Designing a minibinder against a saurian DED domain-containing protein

The target is a protein from Sauria that contains a death effector domain (DED), and the sequence used may be only part of it.

Target sequence: MADNDNVLFRQQLLSIDENLGKDNVEDLKFLCSDFISLKKLETVKSALDIFQFLINEDLINKDDTFLIAELLYVIGYNSLLQKLGYTKVIVQEELPKRGKVSDYRQLLYKITQDLTKDNVENAVFLLKMHLPKKQPSMSALELLTSLEKKGLLLESNLSVIEYICQKTAPHLLKKIEMYKQAKGV

Starting binder, 70 residues: SEEEEKYVEQIRLYLFLARQYIMEIEELAKEGGPPSDILIEIAIEKVEEALRHAREAAEKLEKAVEEELN

Computed backbone of the complex, before any changes:
Amino acid sequence: MADNDNVLFRQQLLSIDENLGKDNVEDLKFLCSDFISLKKLETVKSALDIFQFLINEDLINKDDTFLIAELLYVIGYNSLLQKLGYTKVIVQEELPKRGKVSDYRQLLYKITQDLTKDNVENAVFLLKMHLPKKQPSMSALELLTSLEKKGLLLESNLSVIEYICQKTAPHLLKKIEMYKQAKGV
Amino acid sequence: SEEEEKYVEQIRLYLFLARQYIMEIEELAKEGGPPSDILIEIAIEKVEEALRHAREAAEKLEKAVEEELN
């Protein structure tokens, strides 16, 4: 009985992983940085690796897959929710009391989705002395991750992302300002 | 050490940001008038914020150097 339930659980996770591409795995790594150390995230090759880390931290199990549903919802993969027995509506109703992905992570994720390739290229040009020198093409997600790794971007210190948005994508400044007002920072 | 280099880089970035906002203040001061005054106040707040972060990084650097010497 318990062994059969664990097999079914792992089959659900495998089915979800099969529908997630390389870019989706990078999105999940970004969203999970509060749960999984950056060192461990560097070893991730698939969503299954992420799921195993979440199991090891007791954040998901056969009886509670809500964190996976939350992650899928945040990255916009609502079609996969049914594989876990969720709907978009159910996830939305449960988020206020069960959500684990911080508003900070979600803010940064939304910024990475709204920055254009040109915005990122301009930001890299403005900050190149503070970034890896041999990154010929850098995504918005890679840019923000690099800044976080260097301690240049923190929840308590949004100065660098405010500067980037001011210079390359001013329409995103309102999103940051609304976050800061909501958090009192 | 790598930790010390990280804090040096943080100081360098925050001083760079402070300099950028000071240059904005200089440009706004050339234009003058009430709309520029409001933007100057905002830019001053950004300078102060950047300098505070630079000081915080310098304090972390000092602690890291002390740990290495002991």

The site combines helices and loops. It includes the target's hydrophobic L152 and V160, aromatic Y163, polar N157, S159 and Q166, and charged K150, E162 and K167. The binder meets it with helix 1 and part of helix 2.

All structures and outcomes here are computed, and none has been tested experimentally. Each trial alters the parent, meaning the best design up to that point. Substitutions are always in the binder.

Problem: I22, in helix 1, makes no consistent contact with the target. What does I22T do?

Solution: It is predicted to be harmless but brings no gain, so the parent stays. T22 makes no lasting contact either, which probably explains why a smaller, more polar residue matters so little.

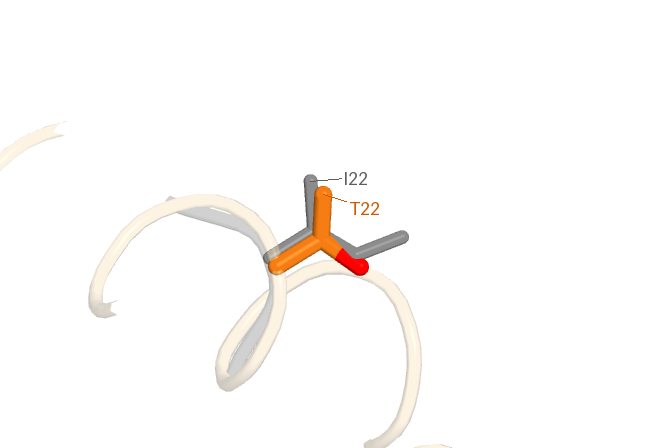
I22T, with no target residue near enough to draw; close-ups show the old side chain in gray, the new in orange and target residues in blue. Dashes in these pictures mark polar contacts in a single prediction; some don't hold up in repeat predictions, and the text doesn't count them.

Problem: L17, in helix 1, rests against the target's S159 and Y163. How does L17I fare?

Solution: The variant is predicted to bind more weakly and is dropped. It cannot be placed reliably on the target. Isoleucine is as large and hydrophobic as leucine but branches nearer the backbone, so shape may matter here.

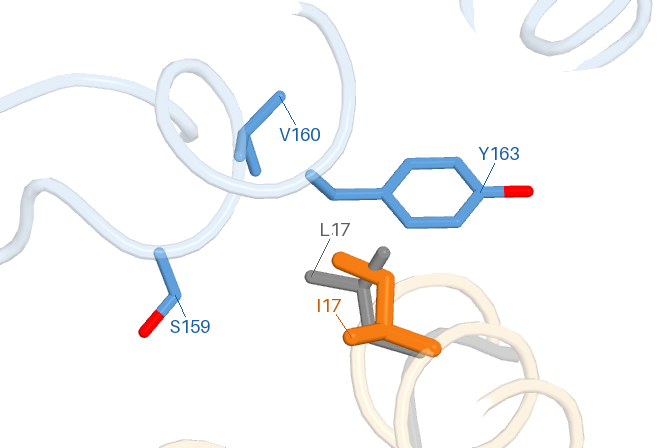
L17I beside the target's S159, V160 and Y163.

Problem: Q20 lies against the target's Y163, while H53, in helix 2, touches and hydrogen-bonds to the target's N157. What follows from Q20E and H53F together?

Solution: The pair is predicted to be helpful, and both enter the parent. E20 keeps its contact with Y163 and adds a hydrogen bond, plausibly because a carboxylate is a good acceptor for the tyrosine hydroxyl. F53 still touches N157, without the hydrogen bond. The binder's K6 and Q10 also gain hydrogen bonds to the target backbone at K149 and G151, respectively. Neither substitution can be credited alone.

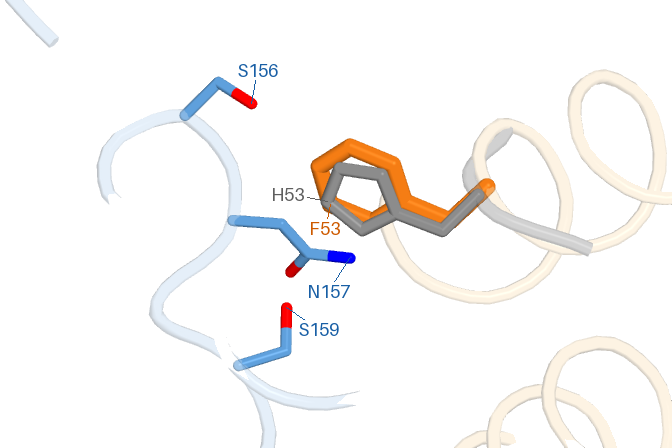
H53F with the target's S156, N157 and S159.

Problem: What happens when L17Y replaces the leucine lying against the target's S159 and Y163 with an aromatic residue?

Solution: Predicted binding is much weaker, and L17 stays. No dependable bound arrangement emerges. Together with the isoleucine result, this suggests a snug space that suits leucine's outline and has little room for a ring.

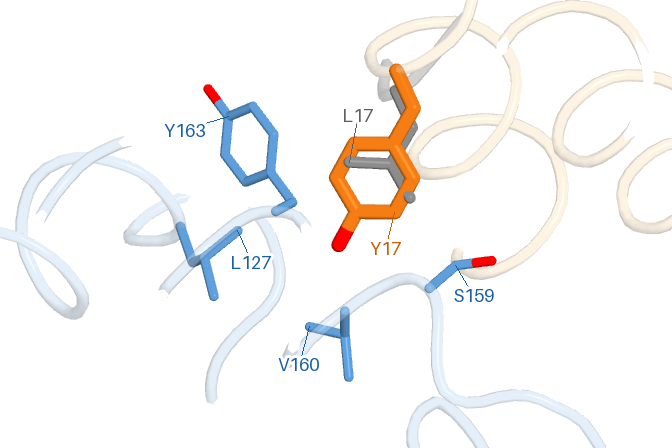
L17Y among the target's L127, S159, V160 and Y163.

Problem: E20 touches the target's Y163 and hydrogen-bonds to it. What is the effect of E20L?

Solution: It is predicted to be very harmful and is discarded. The binder's position on the target becomes uncertain. Leucine cannot hydrogen-bond through its side chain, and it removes a negative charge near the target's K167; either loss could contribute.

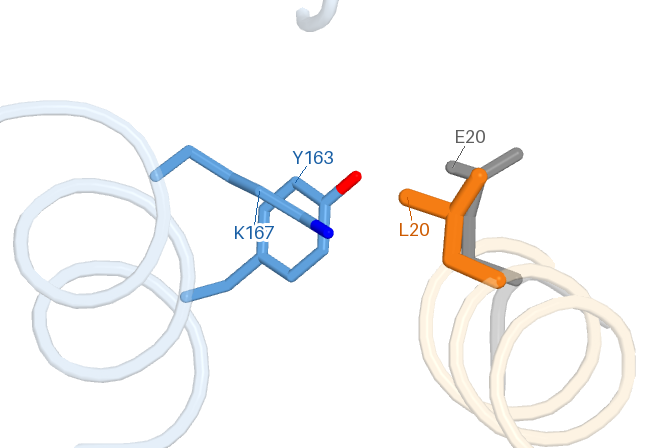
E20L next to the target's Y163 and K167.

Problem: Y14, in helix 1, leans on the target's N157 and forms a hydrogen bond with it. What does Y14H change?

Solution: This variant is predicted to bind more tightly and becomes the parent. H14 keeps the hydrogen bond while giving up the packing contact. A smaller polar ring may sit more easily beside this loop, though the contacts alone do not explain the gain.

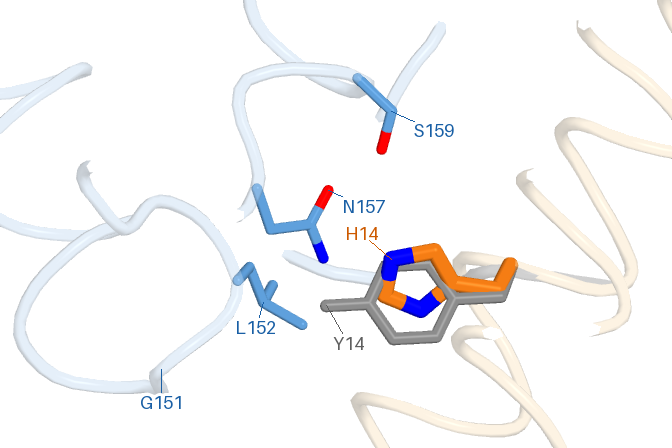
Y14H with the target's G151, L152, N157 and S159.

Problem: F16, in helix 1, sits against the target's Y163. How does the design respond to F16L?

Solution: The substitution is predicted to be harmful, so F16 remains. L16 touches the target's K128 instead of Y163. The binder's E9 gains contact and a salt bridge with K150, but L13 loses the target's H130 and E20 loses its hydrogen bond to Y163. The phenyl ring probably helps seat the helix against that tyrosine.

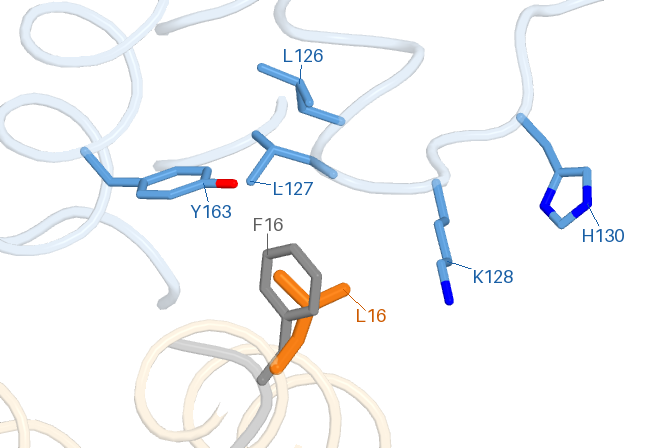
F16L near the target's L126, L127, K128, H130 and Y163.

Problem: Q10, in helix 1, hydrogen-bonds to the backbone of the target's K150 and touches G151 and L152. What comes of Q10F?

Solution: It is predicted to be harmless, with no real advantage, and the parent is unchanged. F10 lies against L152 and N157. The ring's packing may roughly compensate for the lost hydrogen bond.

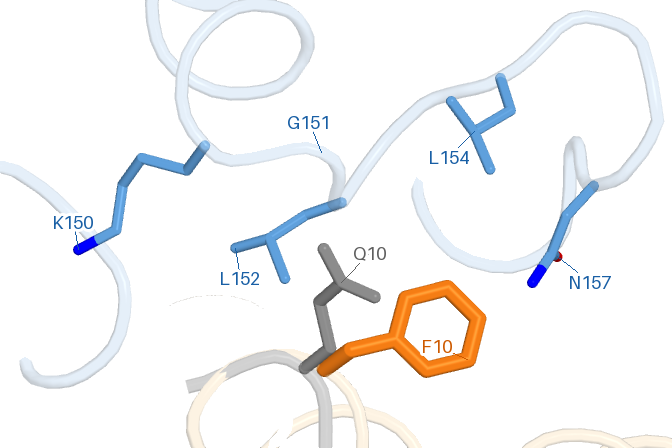
Q10F with the target's K150, G151, L152, L154 and N157.

Problem: The parent now carries H14, and its E20 still touches and hydrogen-bonds to the target's Y163. How does E20L behave in this setting?

Solution: Again the variant is predicted to bind far more weakly, and it is set aside. It has no reliable placement, which supports the inference that position 20 prefers a polar side chain.

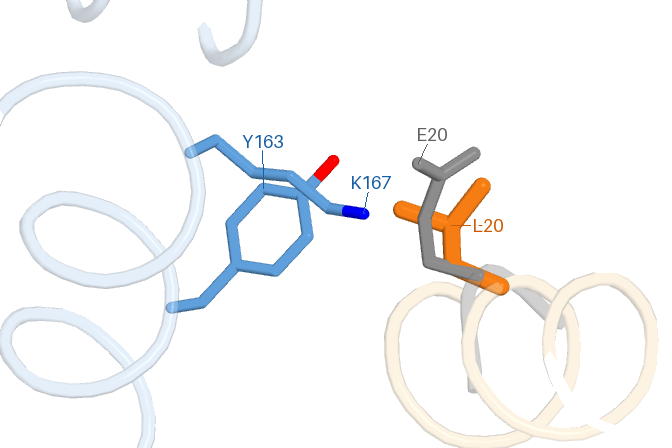
E20L in the H14 parent, beside the target's Y163 and K167.

Problem: L13, in helix 1, nestles against the target's H130, L152 and V160. What does L13Q do?

Solution: It is predicted to be strongly harmful and is not kept. No convincing complex is obtained. Glutamine probably brings an amide into a largely hydrophobic patch, where it would shed water without finding good partners.

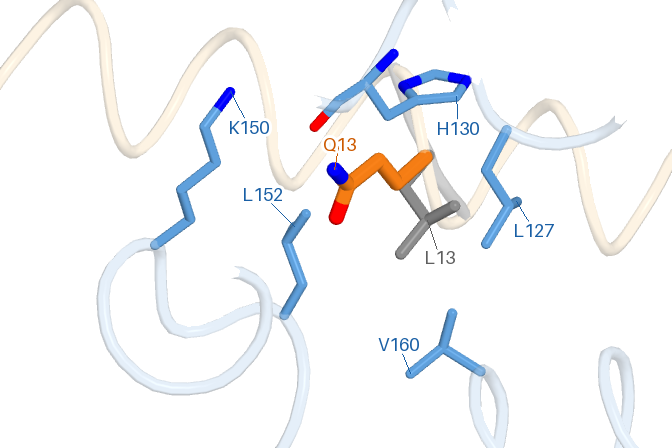
L13Q laid onto the earlier design's pose, with the target's L127, H130, K150, L152 and V160.

Problem: L17 contacts the target's S159 and Y163, and E24, further along helix 1, hydrogen-bonds to the target's Q166. What is the result of L17W with E24Y?

Solution: Much weaker binding is predicted, and neither is retained. How the variant would sit is unclear. Crowding by tryptophan would fit the earlier results at position 17, but E24Y may share responsibility.

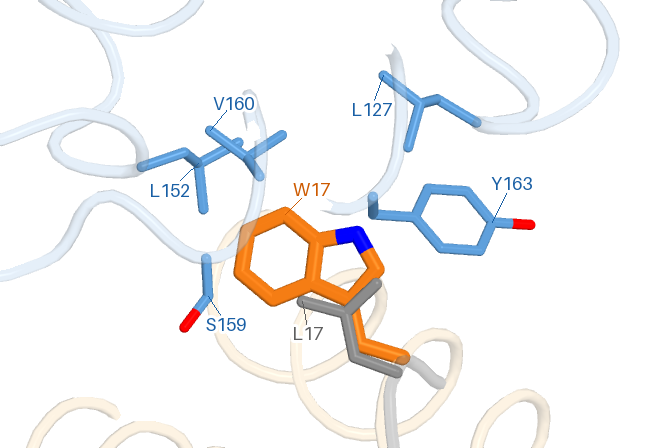
L17W among the target's L127, L152, S159, V160 and Y163.

Problem: How does L13K, which puts a positive charge in place of the leucine touching the target's H130, L152 and V160, affect the design?

Solution: A large penalty is predicted, so the parent stands. The binder finds no well-defined position. Burying a charge against leucine and valine is likely to be costly, in line with the glutamine result.

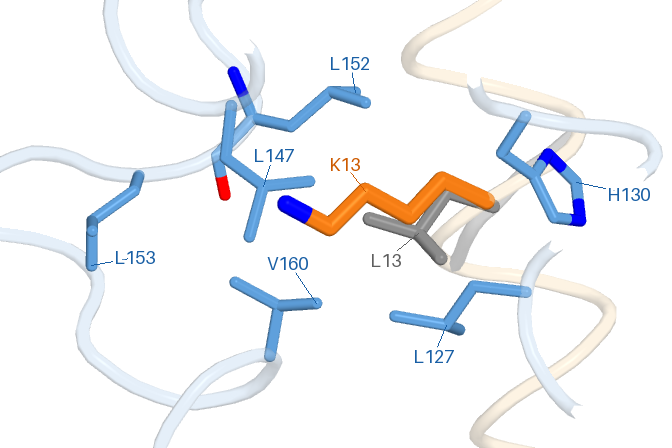
L13K laid onto the earlier design's pose, with the target's L127, H130, L147, L152, L153 and V160.

Problem: E20 touches and hydrogen-bonds to the target's Y163, and E24 hydrogen-bonds to the target's Q166. What do E20V and E24D do together?

Solution: The double variant is predicted to bind more weakly and goes no further. V20 touches Y163 without a hydrogen bond, and D24 trades Q166 for a salt bridge with the target's K167. The binder's E49 gains a hydrogen bond to S159, while Y21 loses its bond to Q166. Losing polar contacts with Y163 and Q166 may outweigh the gains, but the two substitutions cannot be separated.

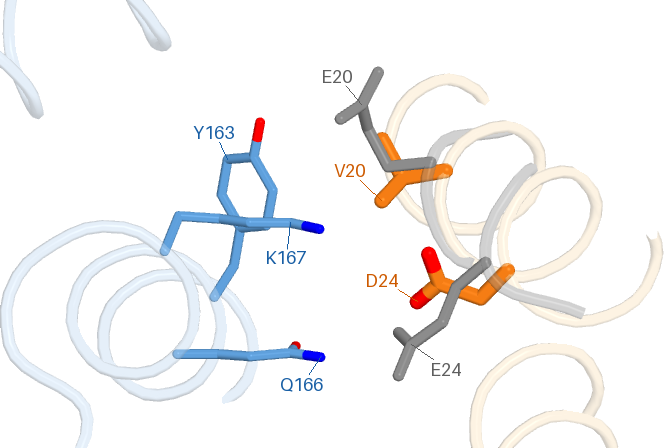
E20V and E24D with the target's Y163, Q166 and K167.

Problem: K6, near the start of helix 1, lies alongside the target's K150. What difference does K6Y make?

Solution: Hardly any: it is predicted to be harmless, and K6 is kept. Y6 touches both K150 and G151. This edge of the interface may be exposed enough to accept either side chain.

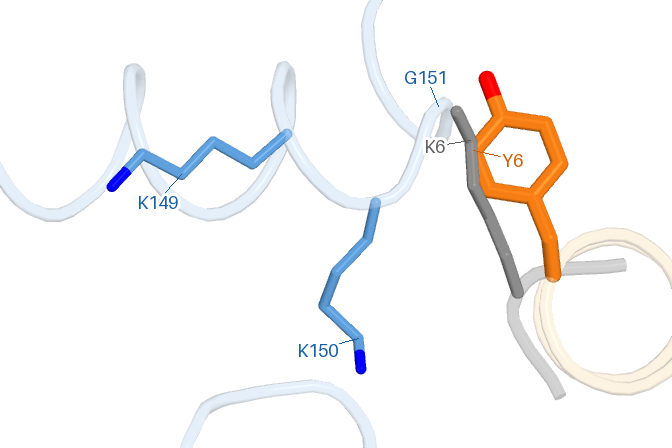
K6Y beside the target's K149, K150 and G151.

Problem: L13 meets the target's H130, L152 and V160, and Y21, in helix 1, hydrogen-bonds to the target's Q166. How do L13Y and Y21K fare as a pair?

Solution: They are predicted to be very harmful, and both are dropped. No trustworthy bound structure results. Tyrosine may be too bulky or polar for position 13, although removing Y21 could also matter.

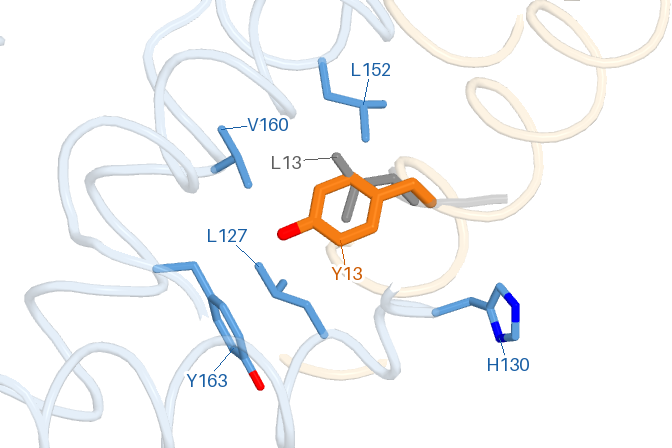
L13Y with the target's L127, H130, L152, V160 and Y163.

Problem: What happens when L13V shortens the side chain that touches the target's H130, L152 and V160?

Solution: Tighter binding is predicted, and V13 joins the parent. Valine keeps only the L152 contact, but the binder's E9 gains contact and a salt bridge with K150, and R12 gains a hydrogen bond to the backbone of L127. A smaller residue that is still hydrophobic may let the helix settle into a better position.

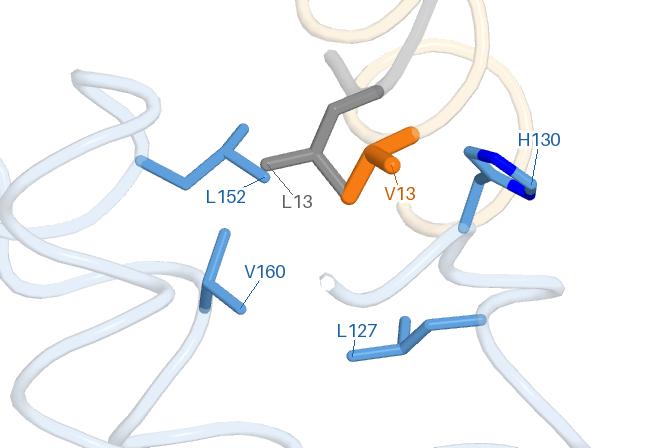
L13V with the target's L127, H130, L152 and V160.

The best design overall carries L13V, Y14H, Q20E and H53F. It is predicted to bind much more tightly than the starting design, with a confidently modelled interface.

Final sequence: SEEEEKYVEQIRVHLFLAREYIMEIEELAKEGGPPSDILIEIAIEKVEEALRFAREAAEKLEKAVEEELN

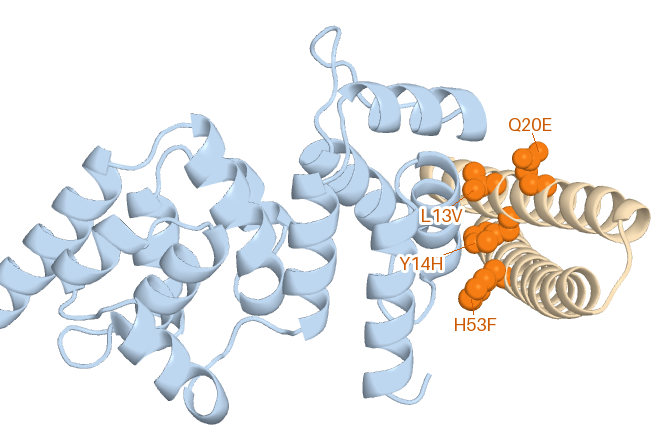
The final complex, with the target in pale blue, the binder in pale orange and side chains that differ from the start as orange spheres.

For this target, the predictions favor a hydrophobic center on binder helix 1. Position 13 wants a compact nonpolar residue against the target's L152, with valine ahead of leucine. Position 16 favors phenylalanine, which in the final design meets the target's L126, L127 and Y163. Position 17 favors leucine against S159, V160 and Y163.

Around that center, the predictions favor polar partners: histidine at 14 for the target's N157, and glutamate at 20 for Y163 and K167. The final model also pairs the binder's E9 with K150, R12 with the backbone of L127 and K128, Y21 with Q166, and K46 with E162, while F53 rests on N157 and S159. None of these five positions is tested alone. Positions 6, 10 and 22 each tolerate the alternative tried.

The predictions argue against polar or charged residues at 13, a smaller aliphatic residue at 16, isoleucine or large rings at 17, and nonpolar replacements for E20.